Our target is a Pseudomonas outer membrane protein assembly factor BamE domain-containing protein, with this sequence: MYKKTLAVVALAAVAAGCSSVKENVDTAKDRIEYREQPLVRDVKTGMTKEQVLQIGGTPSTQYTRKVKPGSCNNYVLNRDGKEQVFSVGFDSAGRVDSKGFETCESADHY

We start from this nanobody, numbered sequentially along its chain: QVQLQESGGGLVQAGGSLRLSCAASGSISSIELFDWDRQAPGKQRELVATILSGDIAYYADSVKGRFTISRDNAKNTVYLQMNSLKPEDTAVYYCNAEEQRGRIFVADYWGQGTQVTVSS

The predicted pose of the binder on its target:
């Protein structure tokens, strides 16, 4: 298991570090499980909305960000009947700035 | 700000072994996950192996039991040990890393690739 270096001055980082390790493991498992889904496999930072549309088709919903600038598409990935939320975020110029295994609403924070 | 550099590729006979290395440098403290991918001419890139930590790894079915991914945190280097090589393993092998922030990925980095050729 990958371990983060902990130091005395990193008390808040210790708590965040423990939570981050579980989230990273869960995220890696989802990325591996859904690795053949075009949105997971092919979406890269800097892509346009049109490129993402060609990769993943019509999103389930489109979200105008309220905290960060830009917009975000929500998708539901399906593999063998198991559903997994997925999102692709875009900056104010319409370029991919993120993707991941949570809703646009949940990801809309600094 | 993350640089990845692969090495260790080459020509090997079927049944042989190679060990690929991926040296990571730069702002790597936020990089939790490393992959080895490969791409043969005319084919789509495919995920070969991934490592999140020293003992959490995943492998494509086509390489399971033959390939081992590992990480040396002191050297910031990820390895792919490839045993029992077959001609169908011939490809350019890429190391890549994705910068995570919780459940999302905010950047992706790639090495230049290293050629592996397995002759019959």
């Amino acid at each position: 298991m990958y371990k983060k270096t902990l130091a005395v001055v990193a008390l808040a980082a210790v708590a965040a570090g423990c939570s981050s390790v579980k989230e990273n493991v869960d995220t890696a498992k989802d990325r591996i499980e859904y690795r053949e889904q075009p949105l997971v496999r092919d979406v890269k930072t800097g892509m346009t909305k049109e490129q993402v549309l060609q990769i993943g088709g019509t999103p389930s919903t489109q979200y105008t960000r309220k905290v960060k600038p830009g917009s975000c598409n929500n998708y539901v990935l399906n593999r063998d009947g198991k559903e997994q939320v997925f999102s692709v975020g875009f900056d104010s110029a319409g370029r991919v700035d993120s993707k991941g295994f949570e809703t646009c609403e949940s990801a809309d924070h600094y | 700000q993350v640089q990845l550099q692969e090495s260790g590729g080459g020509l090997v006979q079927a049944g042989g072994s190679l060990r690929l290395s991926c040296a990571a440098s730069g702002s790597i403290s936020s990089i939790e996950l490393f992959d080895w991918d490969r791409q043969a001419p005319g084919k789509q890139r495919e995920l070969v192996a991934t490592i999140l930590s020293g003992d959490i790894a995943y492998y494509a079915d086509s390489v399971k039991g033959r390939f081992t991914i590992s990480r040396d945190n002191a050297k910031n280097t990820v390895y792919l040990q490839m045993n029992s090589l077959k001609p169908e393993d011939t490809a350019v092998y890429y190391c890549n890393a994705e910068e995570q922030r919780g459940r999302i990925f905010v950047a992706d980095y790639w090495g230049q690739g290293t050629q592996v050729t397995v002759s019959s």

All structures and outcomes here are model predictions, and none has been tested experimentally.

The first variant changes the nanobody's Asp55 to Glu in CDR2 and Arg103 to Leu in CDR3. Due to this pair, the predicted interaction is undermined. Position 55 has no steady contact either way. Arg103, however, forms a salt bridge with target Asp30 and a hydrogen bond to Thr27, and leucine can make neither. That is the likelier cause, although the pose also shifts. We keep the starting design.

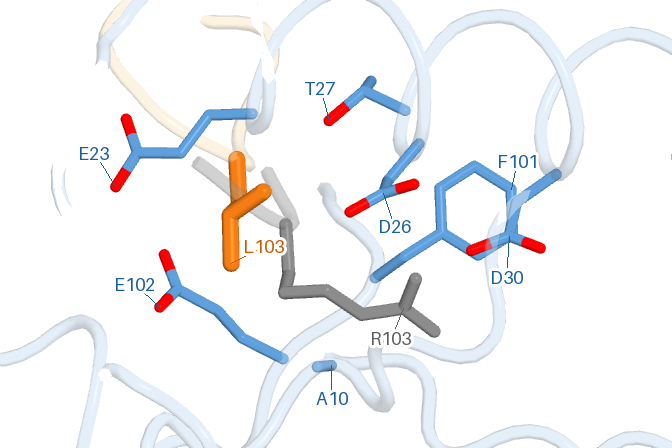
Arg103 to Leu near target Thr27, Asp30 and Phe101, with the old side chain gray, the new one orange and target residues blue. Throughout, dashed lines are the polar contacts of just the one model drawn; the text goes by what most predictions agree on, which may be fewer bonds.

Next comes Glu99 to Val in CDR3. As a result, predicted affinity holds. Neither side chain steadily touches the target, so the charge here seems dispensable. Glu99 stays.

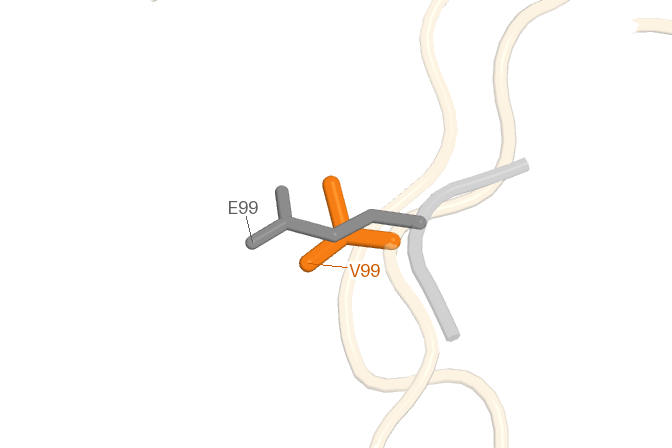
Glu99 to Val, with no target residue close enough to draw.

Further along CDR3, we change Ile104 to Thr. The computed affinity it confers roughly equals that of the best design so far. Isoleucine packs against target Ser98, Lys99, Gly100, Glu102 and Ala107, while threonine hydrogen-bonds to Glu102. Polar bonding may make up for the lost packing. Ile104 stays.

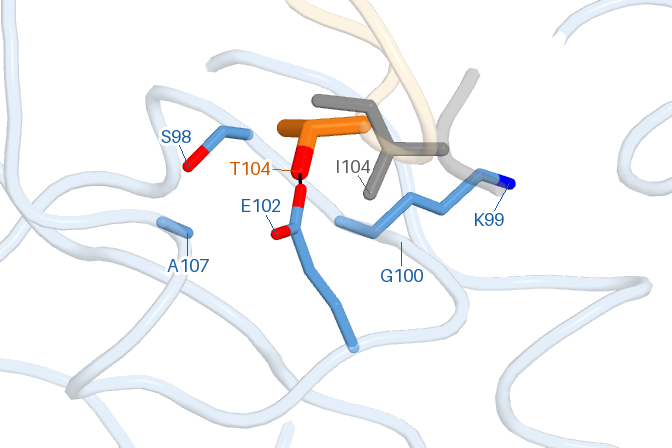
Ile104 to Thr beside target Lys99, Gly100 and Glu102.

Now take Gln100 to Leu, also in CDR3. Modelled engagement of the target intensifies. Glutamine's hydrogen bond to target Asn24 gives way to packing against Asn24 and Thr27. Even polar residues have carbon surfaces, and covering them is probably worth more than a hydrogen bond that competes with water. We carry Leu100 forward.

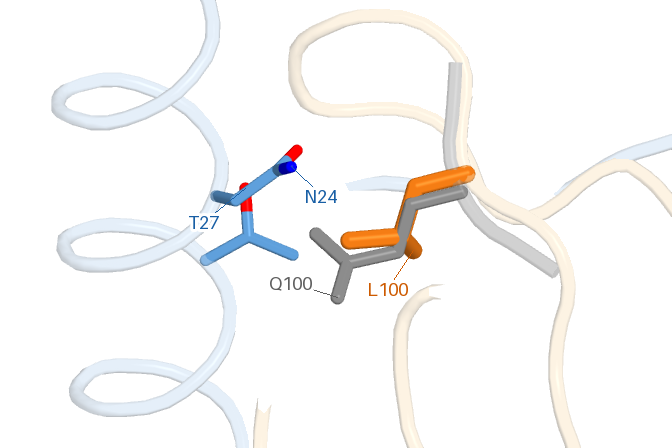
Gln100 to Leu beside target Asn24 and Thr27.

On that background, we try Phe105 to Tyr in CDR3. Computationally, this binder compares unfavorably with the best design so far. Both residues pair their backbone with target Lys99 and rest against it, but tyrosine loses phenylalanine's packing on Thr27, Arg31 and Phe101. The site may have trouble accommodating a longer side chain with a polar tip.

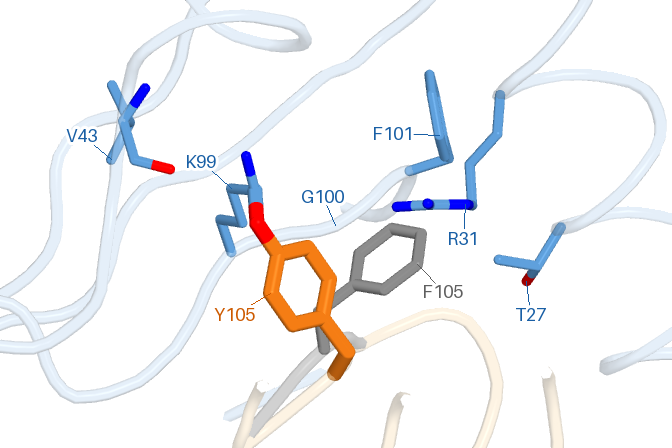
Phe105 to Tyr among target Thr27, Arg31, Lys99 and Phe101.

The next variant combines Leu33 to Tyr in CDR1 with Asp108 to Ser in CDR3. Due to these replacements, the predicted interaction is severely undermined. Leu33 only grazes the target, whereas tyrosine presses against Asn24, Thr27 and Ala28 and forms hydrogen bonds to the helix backbone. Meanwhile our Leu100 loses its packing on Asn24 and Thr27, suggesting that the ring crowds it out. Serine also gives up aspartate's contacts with target Lys44 and Thr45, so this variant cannot separate the two effects.

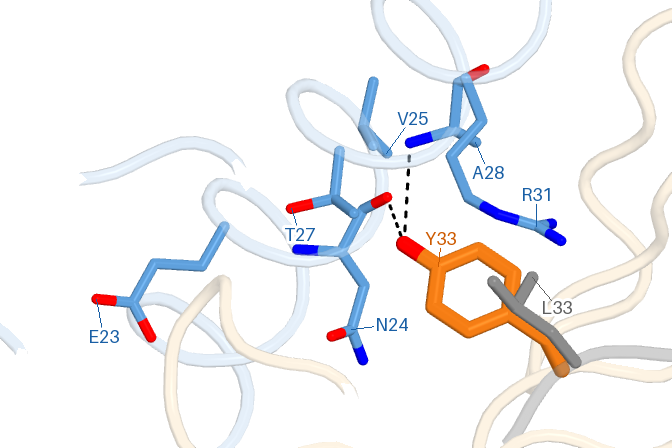
Leu33 to Tyr beside target Asn24, Thr27 and Ala28.

Within CDR3, we pair Gly102 to Tyr with Val106 to Gln. As a result, computed affinity decreases. Glycine barely meets the target, while tyrosine reaches its Ser19, Glu23 and Tyr110. Position 106 makes only glancing contact either way. The added contacts don't explain the decline, and either replacement could be responsible.

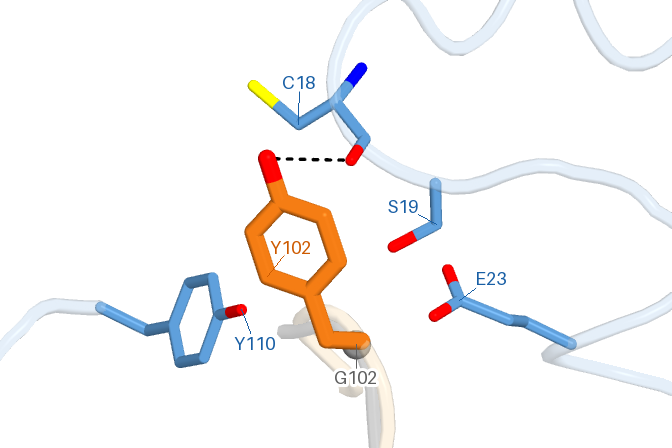
Gly102 to Tyr near target Ser19, Glu23 and Tyr110.

Over in CDR2, consider Leu52 to Ile. The predicted affinity it confers matches that of the best design so far. Both isomers cover target Asn24, Val25 and Ala28, so the branching seems to matter little. Leu52 stays.

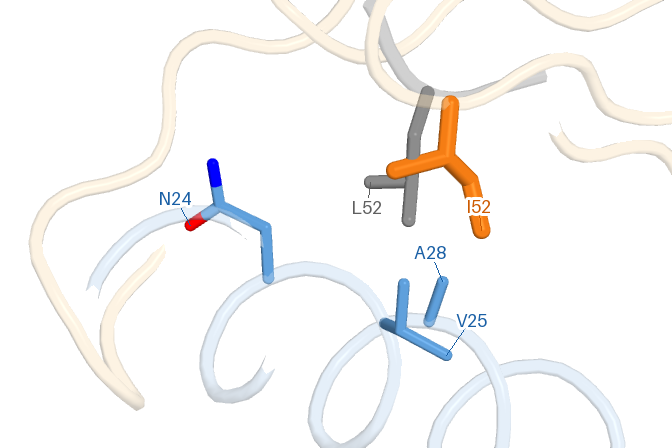
Leu52 to Ile against target Asn24, Val25 and Ala28.

Then we combine Thr50 to Ala in CDR2 with Arg103 to Lys. Engagement of the target wanes in the model. Alanine hardly reaches target Ile32, where threonine packs. Lysine keeps the positive charge and the backbone pairing with target Phe101, yet loses the Asp30 salt bridge and the hydrogen bond to Asp26's backbone. Arginine's broad guanidinium group may be needed to bridge these partners, though the alanine could also contribute.

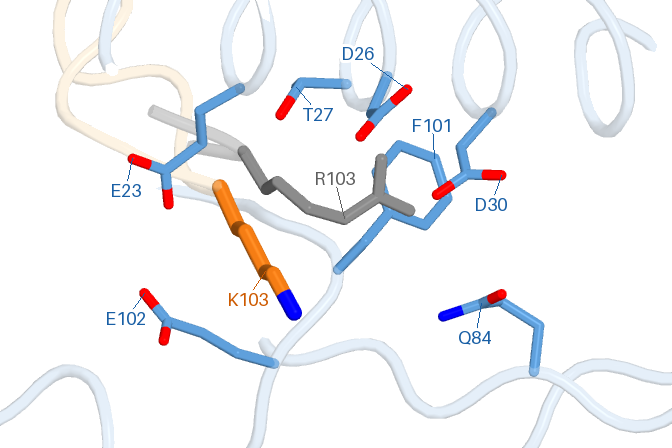
Arg103 to Lys near target Asp26, Asp30 and Phe101.

We return to CDR3 with Gly102 to Leu, on its own. Computationally, this binder compares very unfavorably with the best design so far. Like glycine, leucine only brushes target Glu23, Asn24 and Thr27, and it adds little elsewhere. The contacts offer no explanation, but the loop may need a backbone shape that glycine adopts most easily.

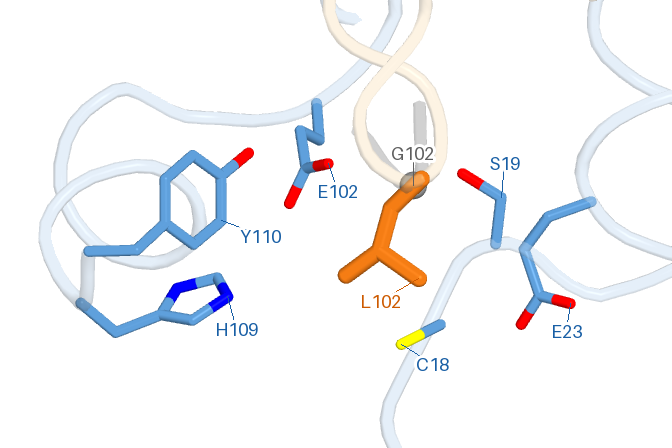
Gly102 to Leu near target Glu23, Glu102 and His109.

Next door, we reverse a charge with Arg101 to Glu. The predicted interaction is undisturbed by this replacement. Arginine sits near the like charge of target Lys68, and glutamate has no steady partner. Any repulsion is apparently too weak to matter, and Arg101 stays.

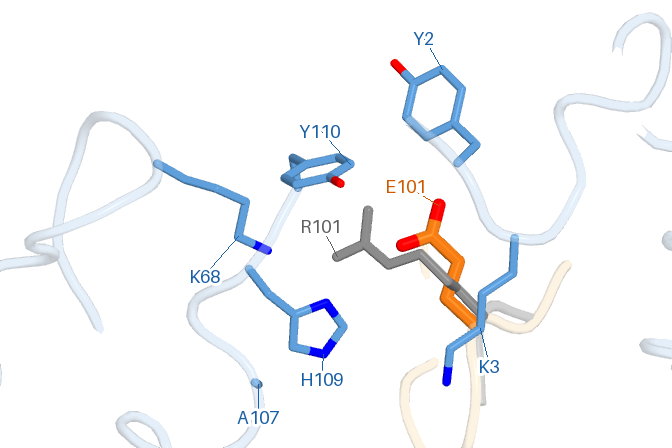
Arg101 to Glu, with target Lys68, His109 and Tyr110.

Now we change Gly102 to Pro. As a result, predicted affinity decreases sharply. Proline packs on target Glu23, closer than glycine comes, but it restricts the backbone and has no amide hydrogen to donate. Together with the tyrosine and leucine variants, this suggests that glycine's small size or conformational freedom matters here.

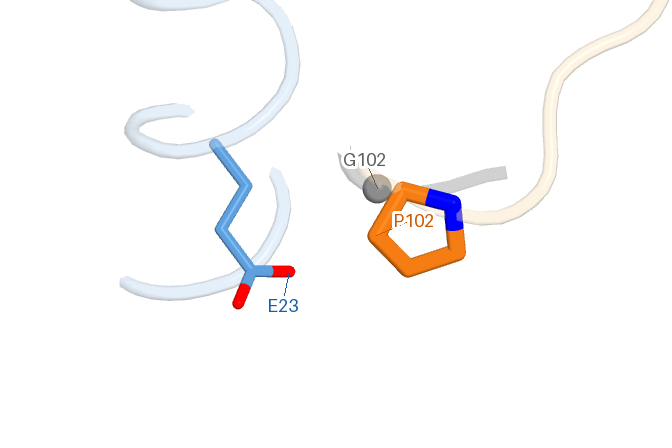
Gly102 to Pro beside target Glu23.

Back in CDR2, we try Leu52 to Val. The modelled affinity it confers is on a par with that of the best design so far. The shorter side chain still covers target Asn24, Val25 and Ala28, so this patch seems to accept several aliphatic shapes. We keep leucine.

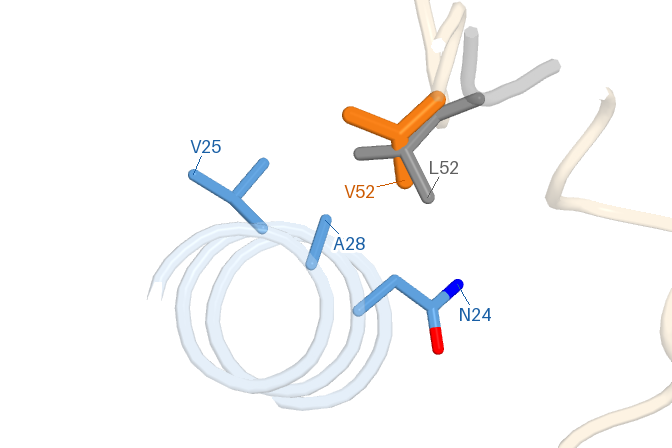
Leu52 to Val against target Asn24, Val25 and Ala28.

The next variant joins Glu32 to Asn in CDR1 with Phe105 to Ile. Predicted engagement of the target intensifies. Asparagine gives up glutamate's hydrogen bond to target Asn24. Isoleucine keeps the contacts with Lys99 but sheds the ring's other packing, as tyrosine did, so that loss alone cannot decide the outcome. Our Gly102 gains backbone hydrogen bonds to target Asn24 and Thr27, perhaps because the loop settles better. We can't credit either replacement alone, and both go forward.

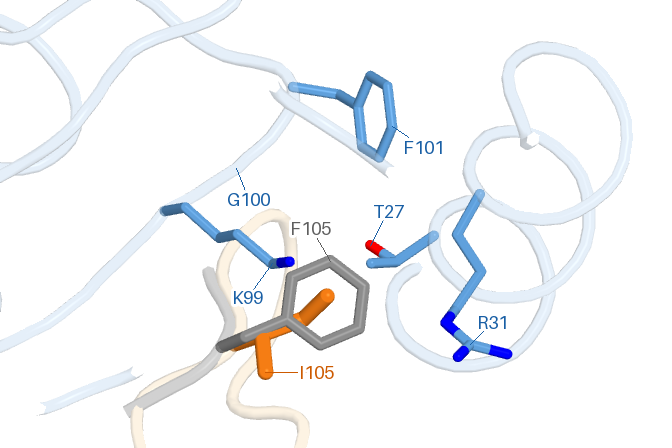
Phe105 to Ile among target Thr27, Arg31, Lys99 and Phe101.

From there, we try Asp108 to Ser by itself. Computationally, this binder is comparable to the best design so far. Aspartate packs on target Lys44 and hydrogen-bonds to Thr45, while serine manages with a backbone hydrogen bond to Thr45. This points to Tyr33 as the main problem in the earlier pair, although the background now differs. Asp108 stays.

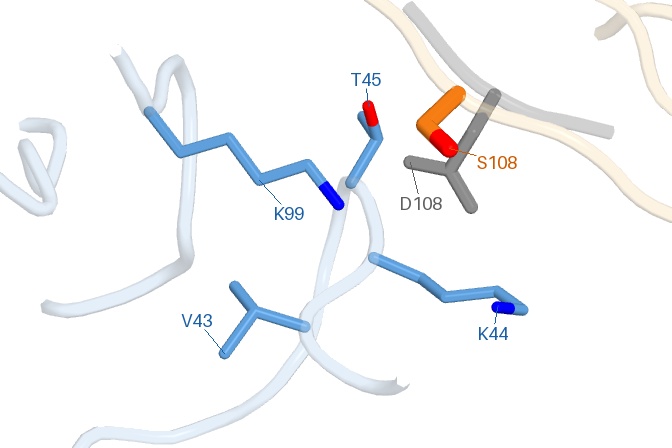
Asp108 to Ser beside target Lys44 and Thr45.

In CDR2, we remove a hydroxyl with Tyr58 to Phe. Due to this replacement, the predicted interaction is reinforced. Tyrosine packs on target Ile32, while phenylalanine spreads across Val25, Ala28, Lys29 and Ile32. Without a polar tip to solvate, the ring can probably lie more snugly on this largely hydrophobic helix face. We carry Phe58 forward.

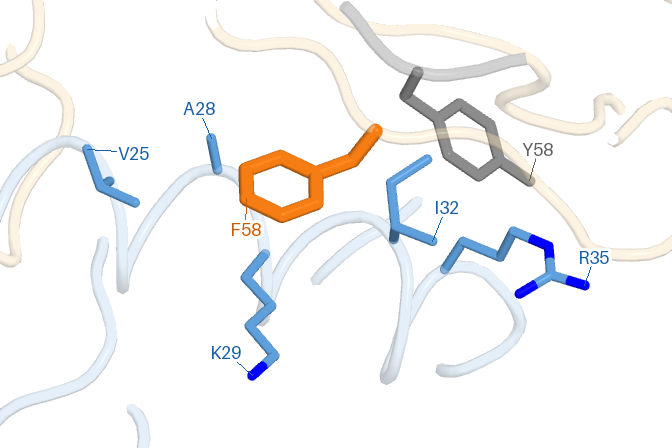
Tyr58 to Phe against target Val25, Ala28, Lys29 and Ile32.

Then we lengthen Asp108 to Glu. As a result, computed affinity decreases. Glutamate forms salt bridges with target Lys44 and Lys99, but abandons Thr45. Since both aspartate and serine bond to Thr45, that close contact may be worth more than charge pairs with flexible lysines.

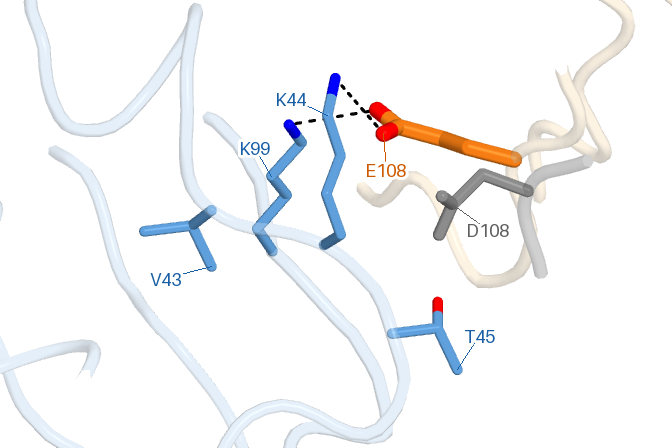
Asp108 to Glu near target Lys44, Thr45 and Lys99.

We also change Ser53 to Lys in CDR2. The predicted affinity it confers is level with that of the best design so far. Neither residue makes steady contact with the target, which probably explains the indifference. Ser53 stays.

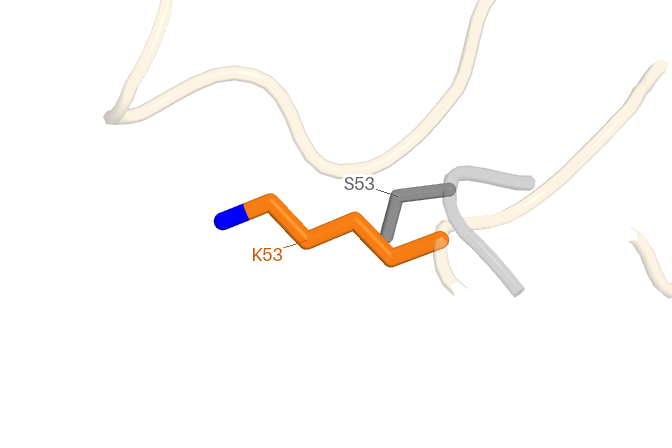
Ser53 to Lys, with no target residue near enough to show.

The best design overall therefore carries Glu32 to Asn, Tyr58 to Phe, Gln100 to Leu and Phe105 to Ile. It is predicted to bind far better than the starting design, with a confidently modelled interface. Here is its sequence: QVQLQESGGGLVQAGGSLRLSCAASGSISSINLFDWDRQAPGKQRELVATILSGDIAFYADSVKGRFTISRDNAKNTVYLQMNSLKPEDTAVYYCNAEELRGRIIVADYWGQGTQVTVSS

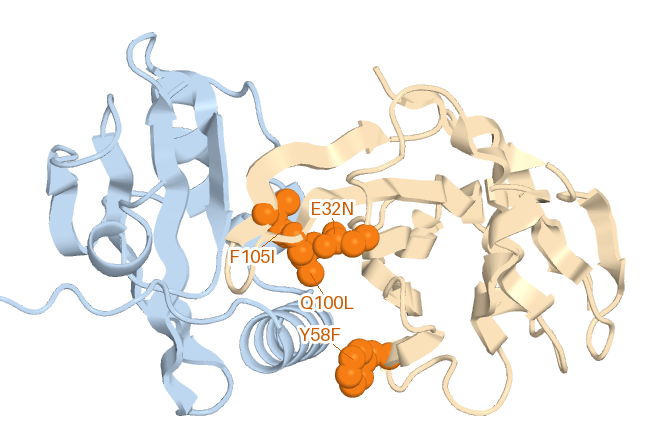
The final complex, with the target pale blue, the binder pale orange and the changed side chains as orange spheres.

So what does this target want? The predictions favor nonpolar cover for its helix from Asn24 to Ile32: on the binder, leucine at 100, phenylalanine at 58 and an aliphatic residue at 52. Charged partners accompany that packing. Binder Arg103 meets target Asp30, while binder Asp35 and Glu98, neither of which was varied, meet target Arg31.

In CDR3, the predictions favor glycine at 102 and retain backbone pairing from binder 103 and 105 to target Phe101 and Lys99. Isoleucine suits 105, at least alongside Asn32, and position 108 does best with a short polar residue that bonds to target Thr45. Binder positions 53, 99, 101 and 104 tolerate the replacements tried.

The models argue against tyrosine at 105, glutamate at 108 and replacing Gly102. Less directly, they also argue against a bulky ring at 33 and giving up Arg103. Extra contacts alone are no guarantee of better predicted binding.